# Fitting a nanobody to the charged helices of an Azospirillum Ner protein

A helical surface crowded with arginines and aspartates poses a chemical problem: a binder must compensate the charges it takes out of water while covering the nonpolar patches between them. The target here, a Ner winged helix-turn-helix DNA-binding domain-containing protein from Azospirillum, presented such a surface to a 116-residue nanobody.

Target sequence: MAKPVVPLDPADRRDWVISALRRKGSSMRQIAFQIGVCPQAVAQALHLPSARIEAALAEKLELAVQDLFPERYRADGTRLCRTRLPDRKAA

Starting nanobody: EVKLVESGGGLVQPGGSLRLSCAASGSIFSLDEMGWYRQTPGKQRDLVADITLRGYIYYGDSVKGRFTISRDNTKNTVYLQMNSLKPEDTAVYYCYGQDDDLQEYWGQGTQVTVSS

Folding the sequences together gives this model.
Amino acid sequence: MAKPVVPLDPADRRDWVISALRRKGSSMRQIAFQIGVCPQAVAQALHLPSARIEAALAEKLELAVQDLFPERYRADGTRLCRTRLPDRKAA
Amino acid sequence: EVKLVESGGGLVQPGGSLRLSCAASGSIFSLDEMGWYRQTPGKQRDLVADITLRGYIYYGDSVKGRFTISRDNTKNTVYLQMNSLKPEDTAVYYCYGQDDDLQEYWGQGTQVTVSS
């Protein structure tokens, strides 16, 4: 089975992540529950940087975080973007 | 405000086909994800198939190759073409939708029975 290429376009990537999580027996809502954030925060992480949510998504999808969000990380995994503040208020 | 209405269920012989439809109605809206779950008595709902707004598709392993999901975004309608049906496919099938805030919407369910 060929490895999927993660779309760089945010709308395509969002849809790709939705489907890819289903293939892993999970969902964006399940990710939210597991890490203690509201579902809206997970949905927003596809548009606005959030290091915690990005890491949780990458872990579930069995990808390095820089492979899932290459515009937000260097190839070595060093983060390029600030985390948005609201991620800590959910749950 | 969002309402999902299923149609197309019924009784069919093994090897037969059915096509389920589910129309979403309400205020102006778009559902990022639409799909189908099924449930047999005493068991949890199982995800059968799912399609995103931009056309990414998931199928459960037990239905791959036999079922085809599609959607018509101009009608806010999702379809499930079920071919080569087996007695094991007998269940109540629920239309499912999720918006961009991950709010879930469920239909009332339609019975599919595969029996000789």

All structures and outcomes came from computation rather than experiment. Each mutant was compared with its parent, the best design up to that point. Numbering is sequential along each chain, not by an antibody scheme, and all mutations were in the nanobody.

## The loops across the charged surface

Relative to the parent, D32Y, T52S and L53S together were predicted to strongly disfavor complex formation. Binder D32 had formed a salt bridge with target R14, while T52 and L53 had hydrogen-bonded to target D15. The mutant could not be placed reliably, and no single mutation could be blamed.

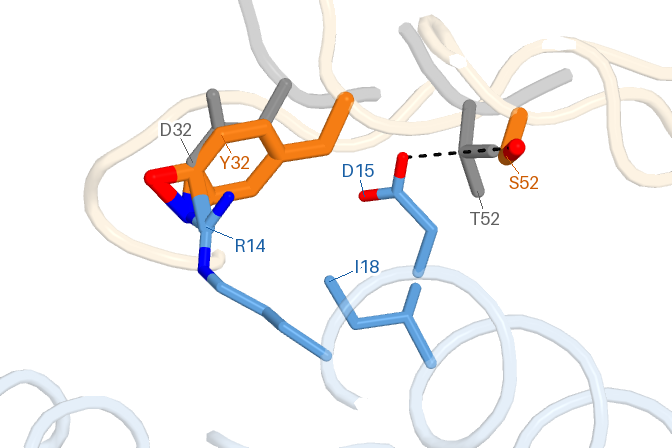
D32Y and T52S near target R14, D15 and I18, with old side chains gray, new ones orange and target residues blue. Each close-up shows one of several predicted models, with close polar atoms joined by dashes; the text follows the consensus of the predictions, so the two can differ.

The E33Y, L102W, E104Q mutant, modelled with the target, was seemingly a far weaker binder. Binder E33 and E104 had paired with target R22 and R29, respectively. Losing both charges plausibly hurt, as might the bulkier tryptophan, but no dependable pose emerged.

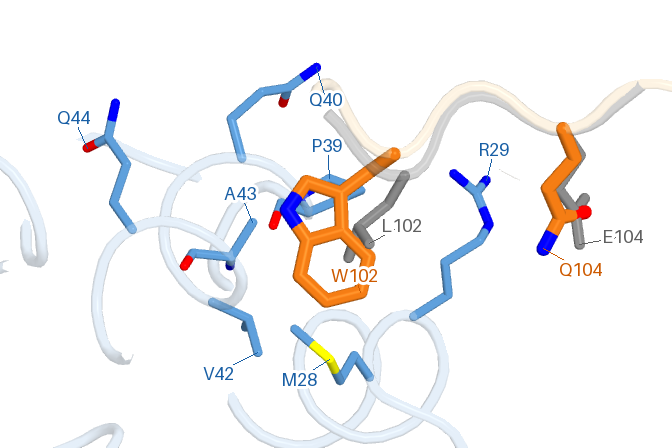
L102W and E104Q laid onto the parent's pose, near target M28, R29, P39 and A43.

By the model's reckoning, D50E made a far weaker binder than the parent. Binder D50 had only grazed target R22, yet an extra methylene left the pose uncertain. The longer side chain may have crowded that arginine, already held by binder E33, Y37 and Y58.

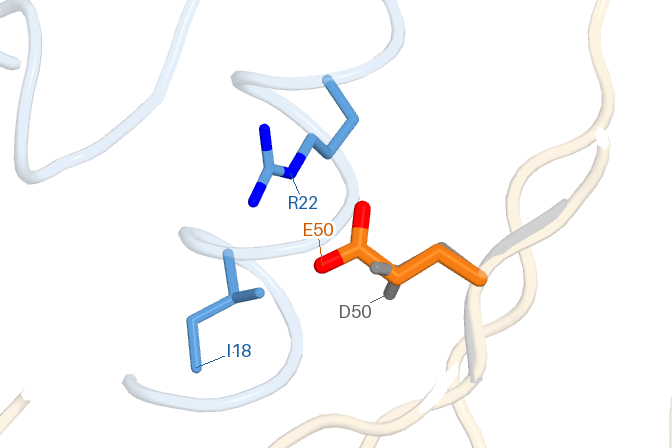
D50E laid onto the parent's pose, beside target I18 and R22.

Introduced together, R54T, L102E and E104D severely compromised predicted affinity. Binder R54 had formed a salt bridge with target D12, and binder L102 had nestled among target M28, R29, P39 and A43. Removing a charge pair and burying an acid were plausible costs, though the mutant's placement was unresolved.

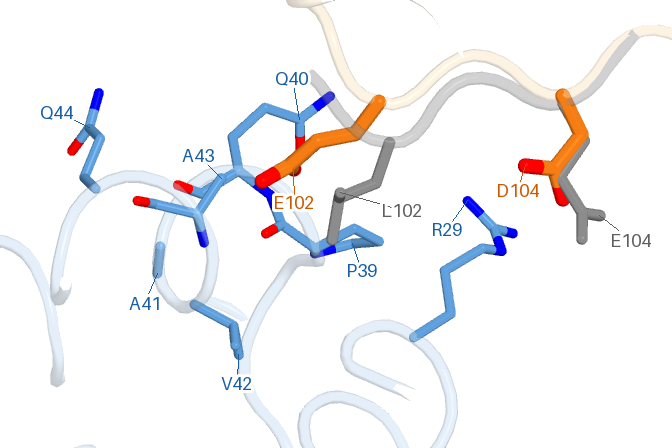
L102E and E104D laid onto the parent's pose, near target R29, P39 and A43.

The takeaway for T52R, R54N and L102Y was that predicted binding deteriorated sharply. Small binder T52 had fitted against target D15 and I18, where arginine may have lacked room, and target D12 lost its charged partner. No trustworthy pose was available to check either explanation.

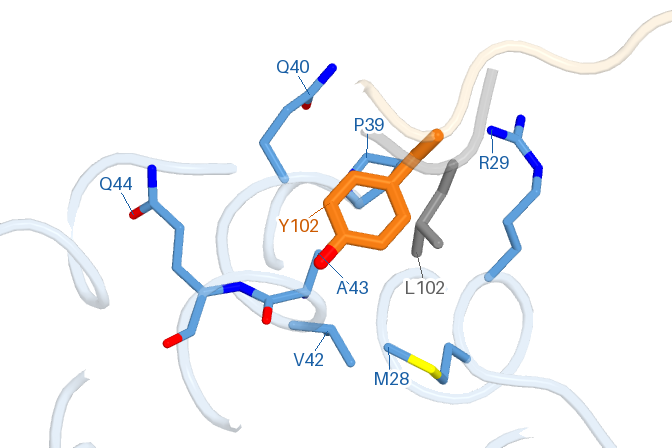
L102Y laid onto the parent's pose, near target M28, R29, P39 and A43.

## The rim around target R14, W16 and Q40

When D32Y was made alone, predicted recognition of the target improved, and this mutant became the parent. The salt bridge to target R14 gave way to tyrosine packing against the same residue. An aromatic ring can partner arginine and is easier to dehydrate than aspartate, which may explain the gain.

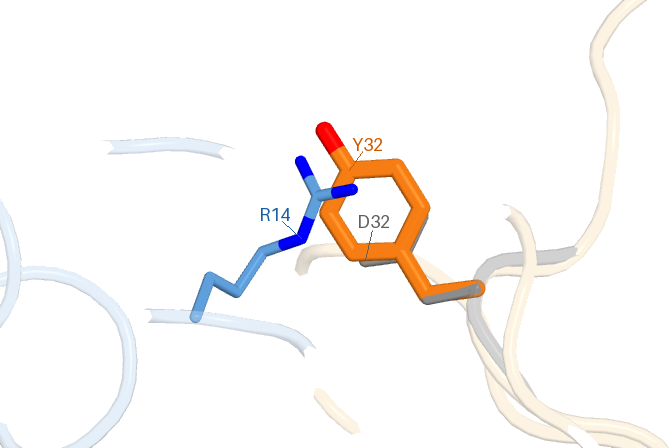
D32Y beside target R14.

Relative to this parent, E33D, Y56F and D101P were predicted to strongly disfavor the complex, and no reliable pose was found. The shorter acid may have failed to reach target R22. However, the ring lying against target D15 and W16 also lost its hydroxyl, and proline could have distorted CDR3.

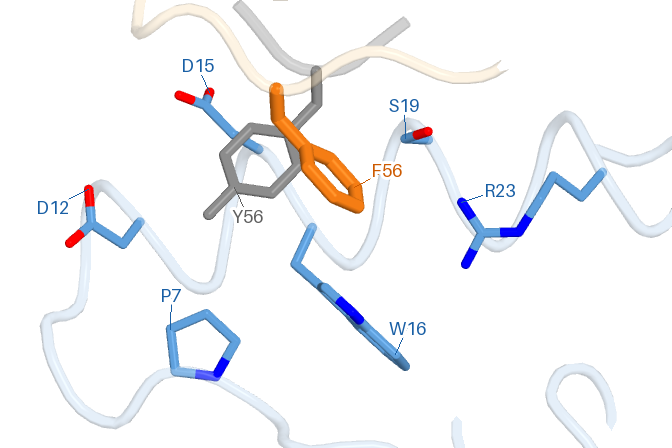
Y56F near target D12, D15, W16 and S19.

The modelled D101W mutant was seemingly little different as a binder, so the parent stayed. Aspartate and tryptophan both rested against target Q40, and the larger side chain found no additional partner.

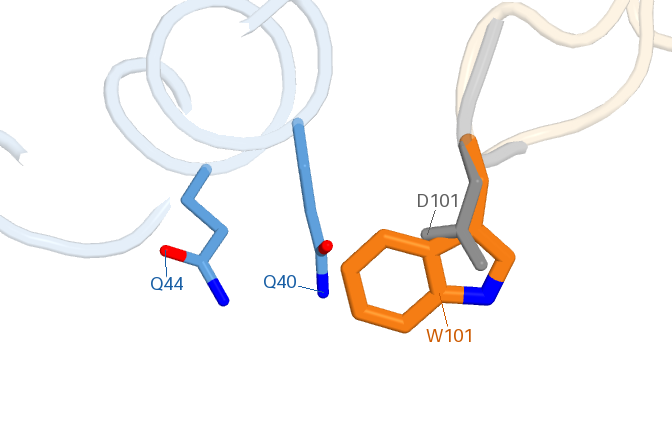
D101W beside target Q40 and Q44.

By the model's reckoning, the L53M, Y56D, Y96W mutant bound far more weakly than the parent. It adopted a different pose: binder residue 56 left target D15 and W16 for G25, Q30 and K60, binder M53 had no lasting contact, and binder W96 met target R29. Repulsion between the new aspartate and target D15 may have encouraged the move.

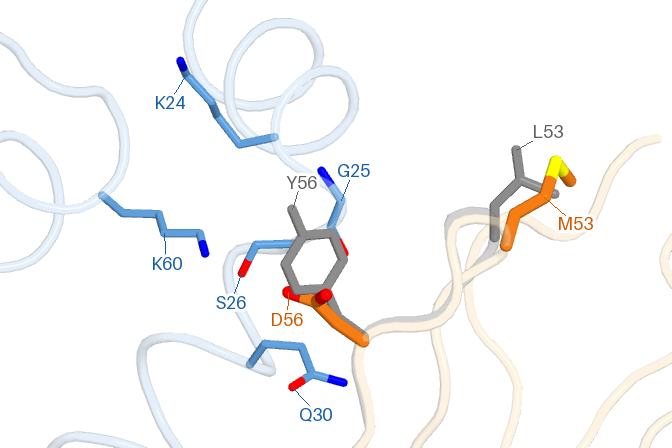
Y56D and L53M, with the parent laid onto the new pose, near target G25, Q30 and K60.

Introduced into the binder, S30I, Y32D and D100Y greatly lowered predicted affinity. Y32D undid the earlier gain at target R14, but binder S30 had made no stable contact and D100 had merely brushed target A43. With the new pose uncertain, the contacts did not explain so large a loss.

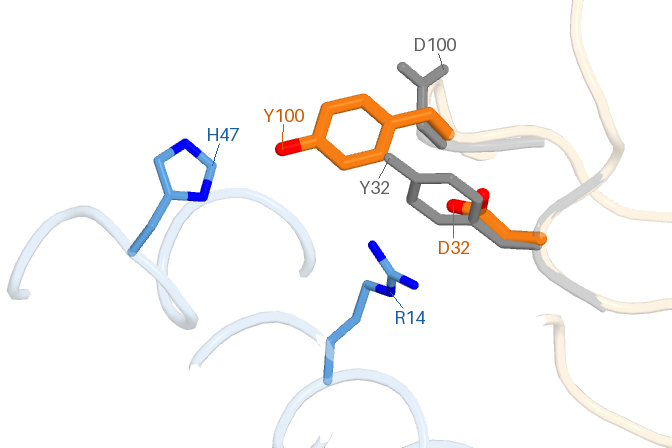
Y32D and D100Y laid onto the parent's pose, near target R14 and H47.

For G55L, D100Y and D101W, the takeaway was that predicted binding improved, and all three were carried forward. Binder Y100 lay against target R14 and H47, with a backbone hydrogen bond to the former and a hydrogen bond to the latter. Binder W101 extended beyond target Q40 to A43 and Q44, while residue 55 still only skimmed target D15. Broader aromatic coverage probably helped, although D100Y had just appeared in a losing combination and D101W alone had been neutral.

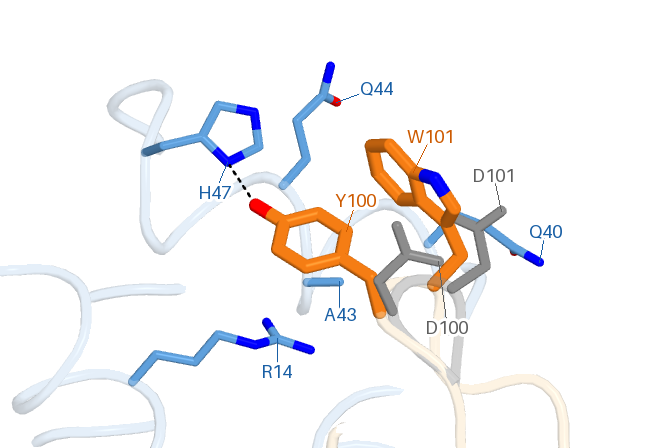
D100Y and D101W among target R14, Q40, A43, Q44 and H47.

## The helix under CDR2 and the patch under CDR3

When R54Y, Y58Q and L102W were made, predicted recognition deteriorated greatly, leaving no credible pose. The mutations removed the charge facing target D12 and the ring covering target R22 and R23, and added bulk beside target M28. Any of these could have mattered.

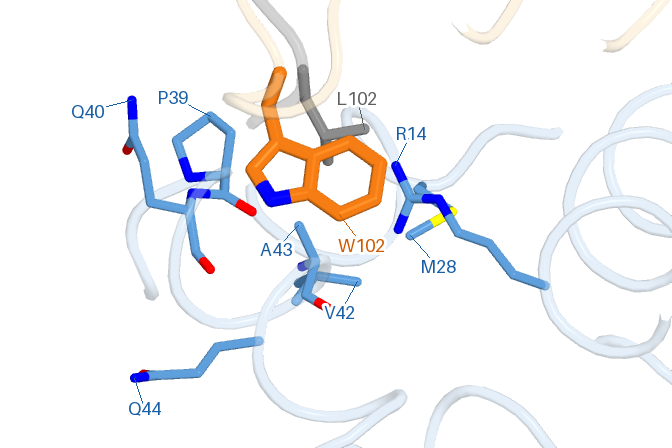
L102W laid onto the parent's pose, near target M28, P39, V42 and A43.

Relative to the parent, D50Y seemed to strongly disfavor the modelled complex. Where aspartate had lightly touched target I18 and R22, tyrosine pressed against both and hydrogen-bonded to target S19. However, binder L47 and Y58 lost their packing against R22, and binder I57 lost its backbone hydrogen bond to S19. The ring apparently made its contacts by displacing its neighbors.

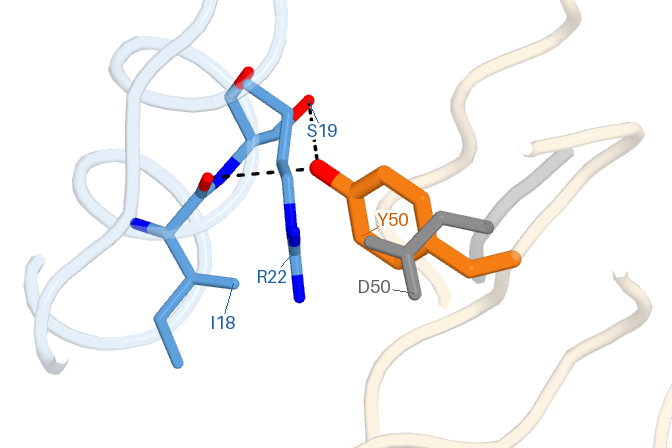
D50Y beside target I18, S19 and R22.

The Y56V mutant, modelled with the target, was seemingly a weaker binder. Valine still touched target D15 but no longer reached W16. Binder Y32 and R54 gained polar contacts with D15, while the backbone hydrogen bonds linking binder L53 and R54 to it disappeared. The tyrosine ring probably both covered W16 and helped seat CDR2.

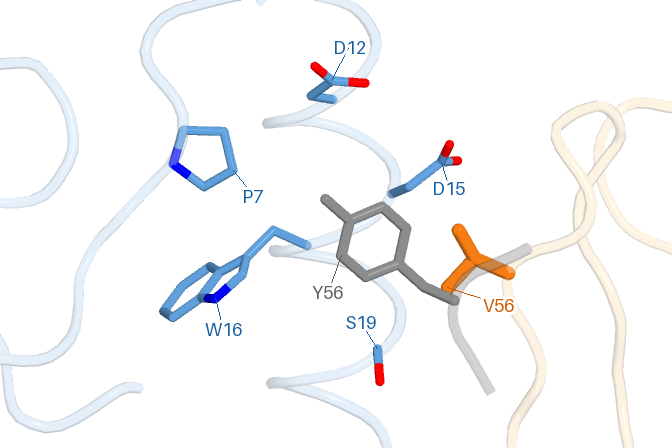
Y56V near target D12, D15, W16 and S19.

By the model's reckoning, the Y32D, L53Y, Q98T mutant was a stronger binder than the parent, and it became the new parent. Binder D32 regained its salt bridge with target R14, Y53 kept the backbone hydrogen bond to target D15, and T98 gave up glutamine's contact with target R29. These contacts did not readily explain the gain. Since tyrosine had beaten aspartate at position 32 when tested alone, the reversal itself was not necessarily helpful.

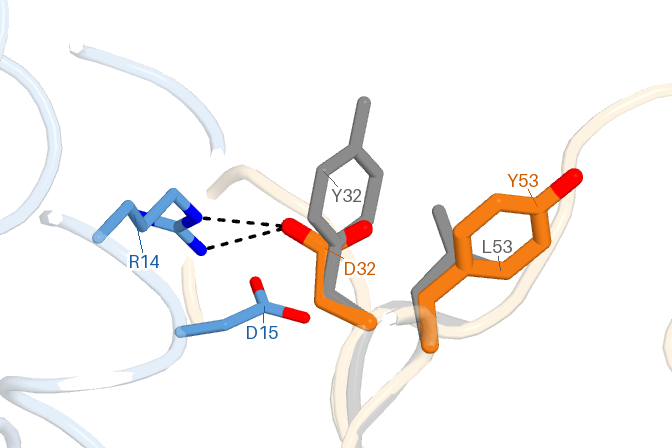
Y32D and L53Y beside target R14 and D15.

Introduced alone, L102Y compromised predicted affinity. Tyrosine still met target M28, R29 and P39, but lost leucine's contact with A43 and its backbone hydrogen bond to R29. Binder Y53 also lost its bond to target D15, and binder W101 its packing against target Q40, suggesting that the ring fitted poorly and shifted the nanobody.

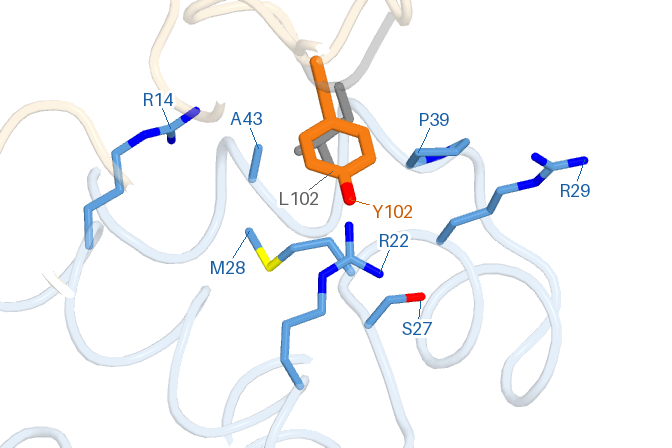
L102Y among target M28, R29, P39 and A43.

## The interface as a whole

The best design carried L53Y, G55L, Q98T, D100Y and D101W, with position 32 back at aspartate. It was predicted to bind far better than the starting nanobody, through a confidently modelled interface.

Final nanobody: EVKLVESGGGLVQPGGSLRLSCAASGSIFSLDEMGWYRQTPGKQRDLVADITYRLYIYYGDSVKGRFTISRDNTKNTVYLQMNSLKPEDTAVYYCYGTDYWLQEYWGQGTQVTVSS

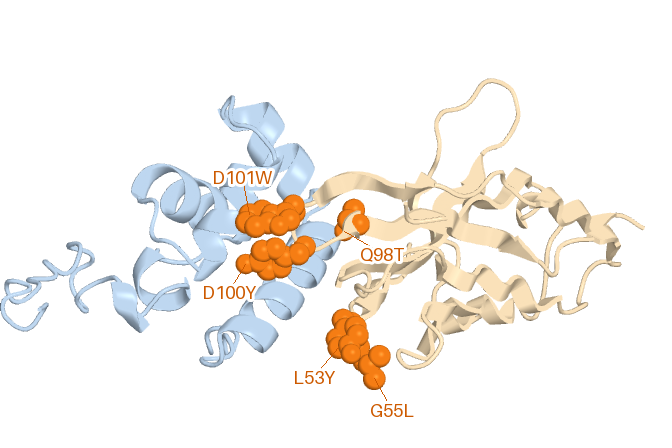
The whole final complex, with the target pale blue, the binder pale orange and side chains that differ from the start as orange spheres.

The predictions favored a binder that kept its charge pairs: acids at E33 and E104 for target R22 and R29, and a base at R54 for target D12. They also favored designs retaining small, polar T52 against target D15 and aromatic Y58 over target R22 and R23, although all these positions were changed only in combinations. Single mutations gave firmer support for a ring at binder position 56, leucine at 102 and a short aspartate at 50, beside the arginine also held by binder Y37, L47 and Y96.

The room for predicted gains lay at the rim, where aromatics at binder positions 100 and 101 covered target R14, H47 and Q40, and position 32 could meet R14 with either an acid or a ring. The changes to avoid were added bulk at 50 or 102, a small side chain at 56, and combinations that stripped the central charge pairs.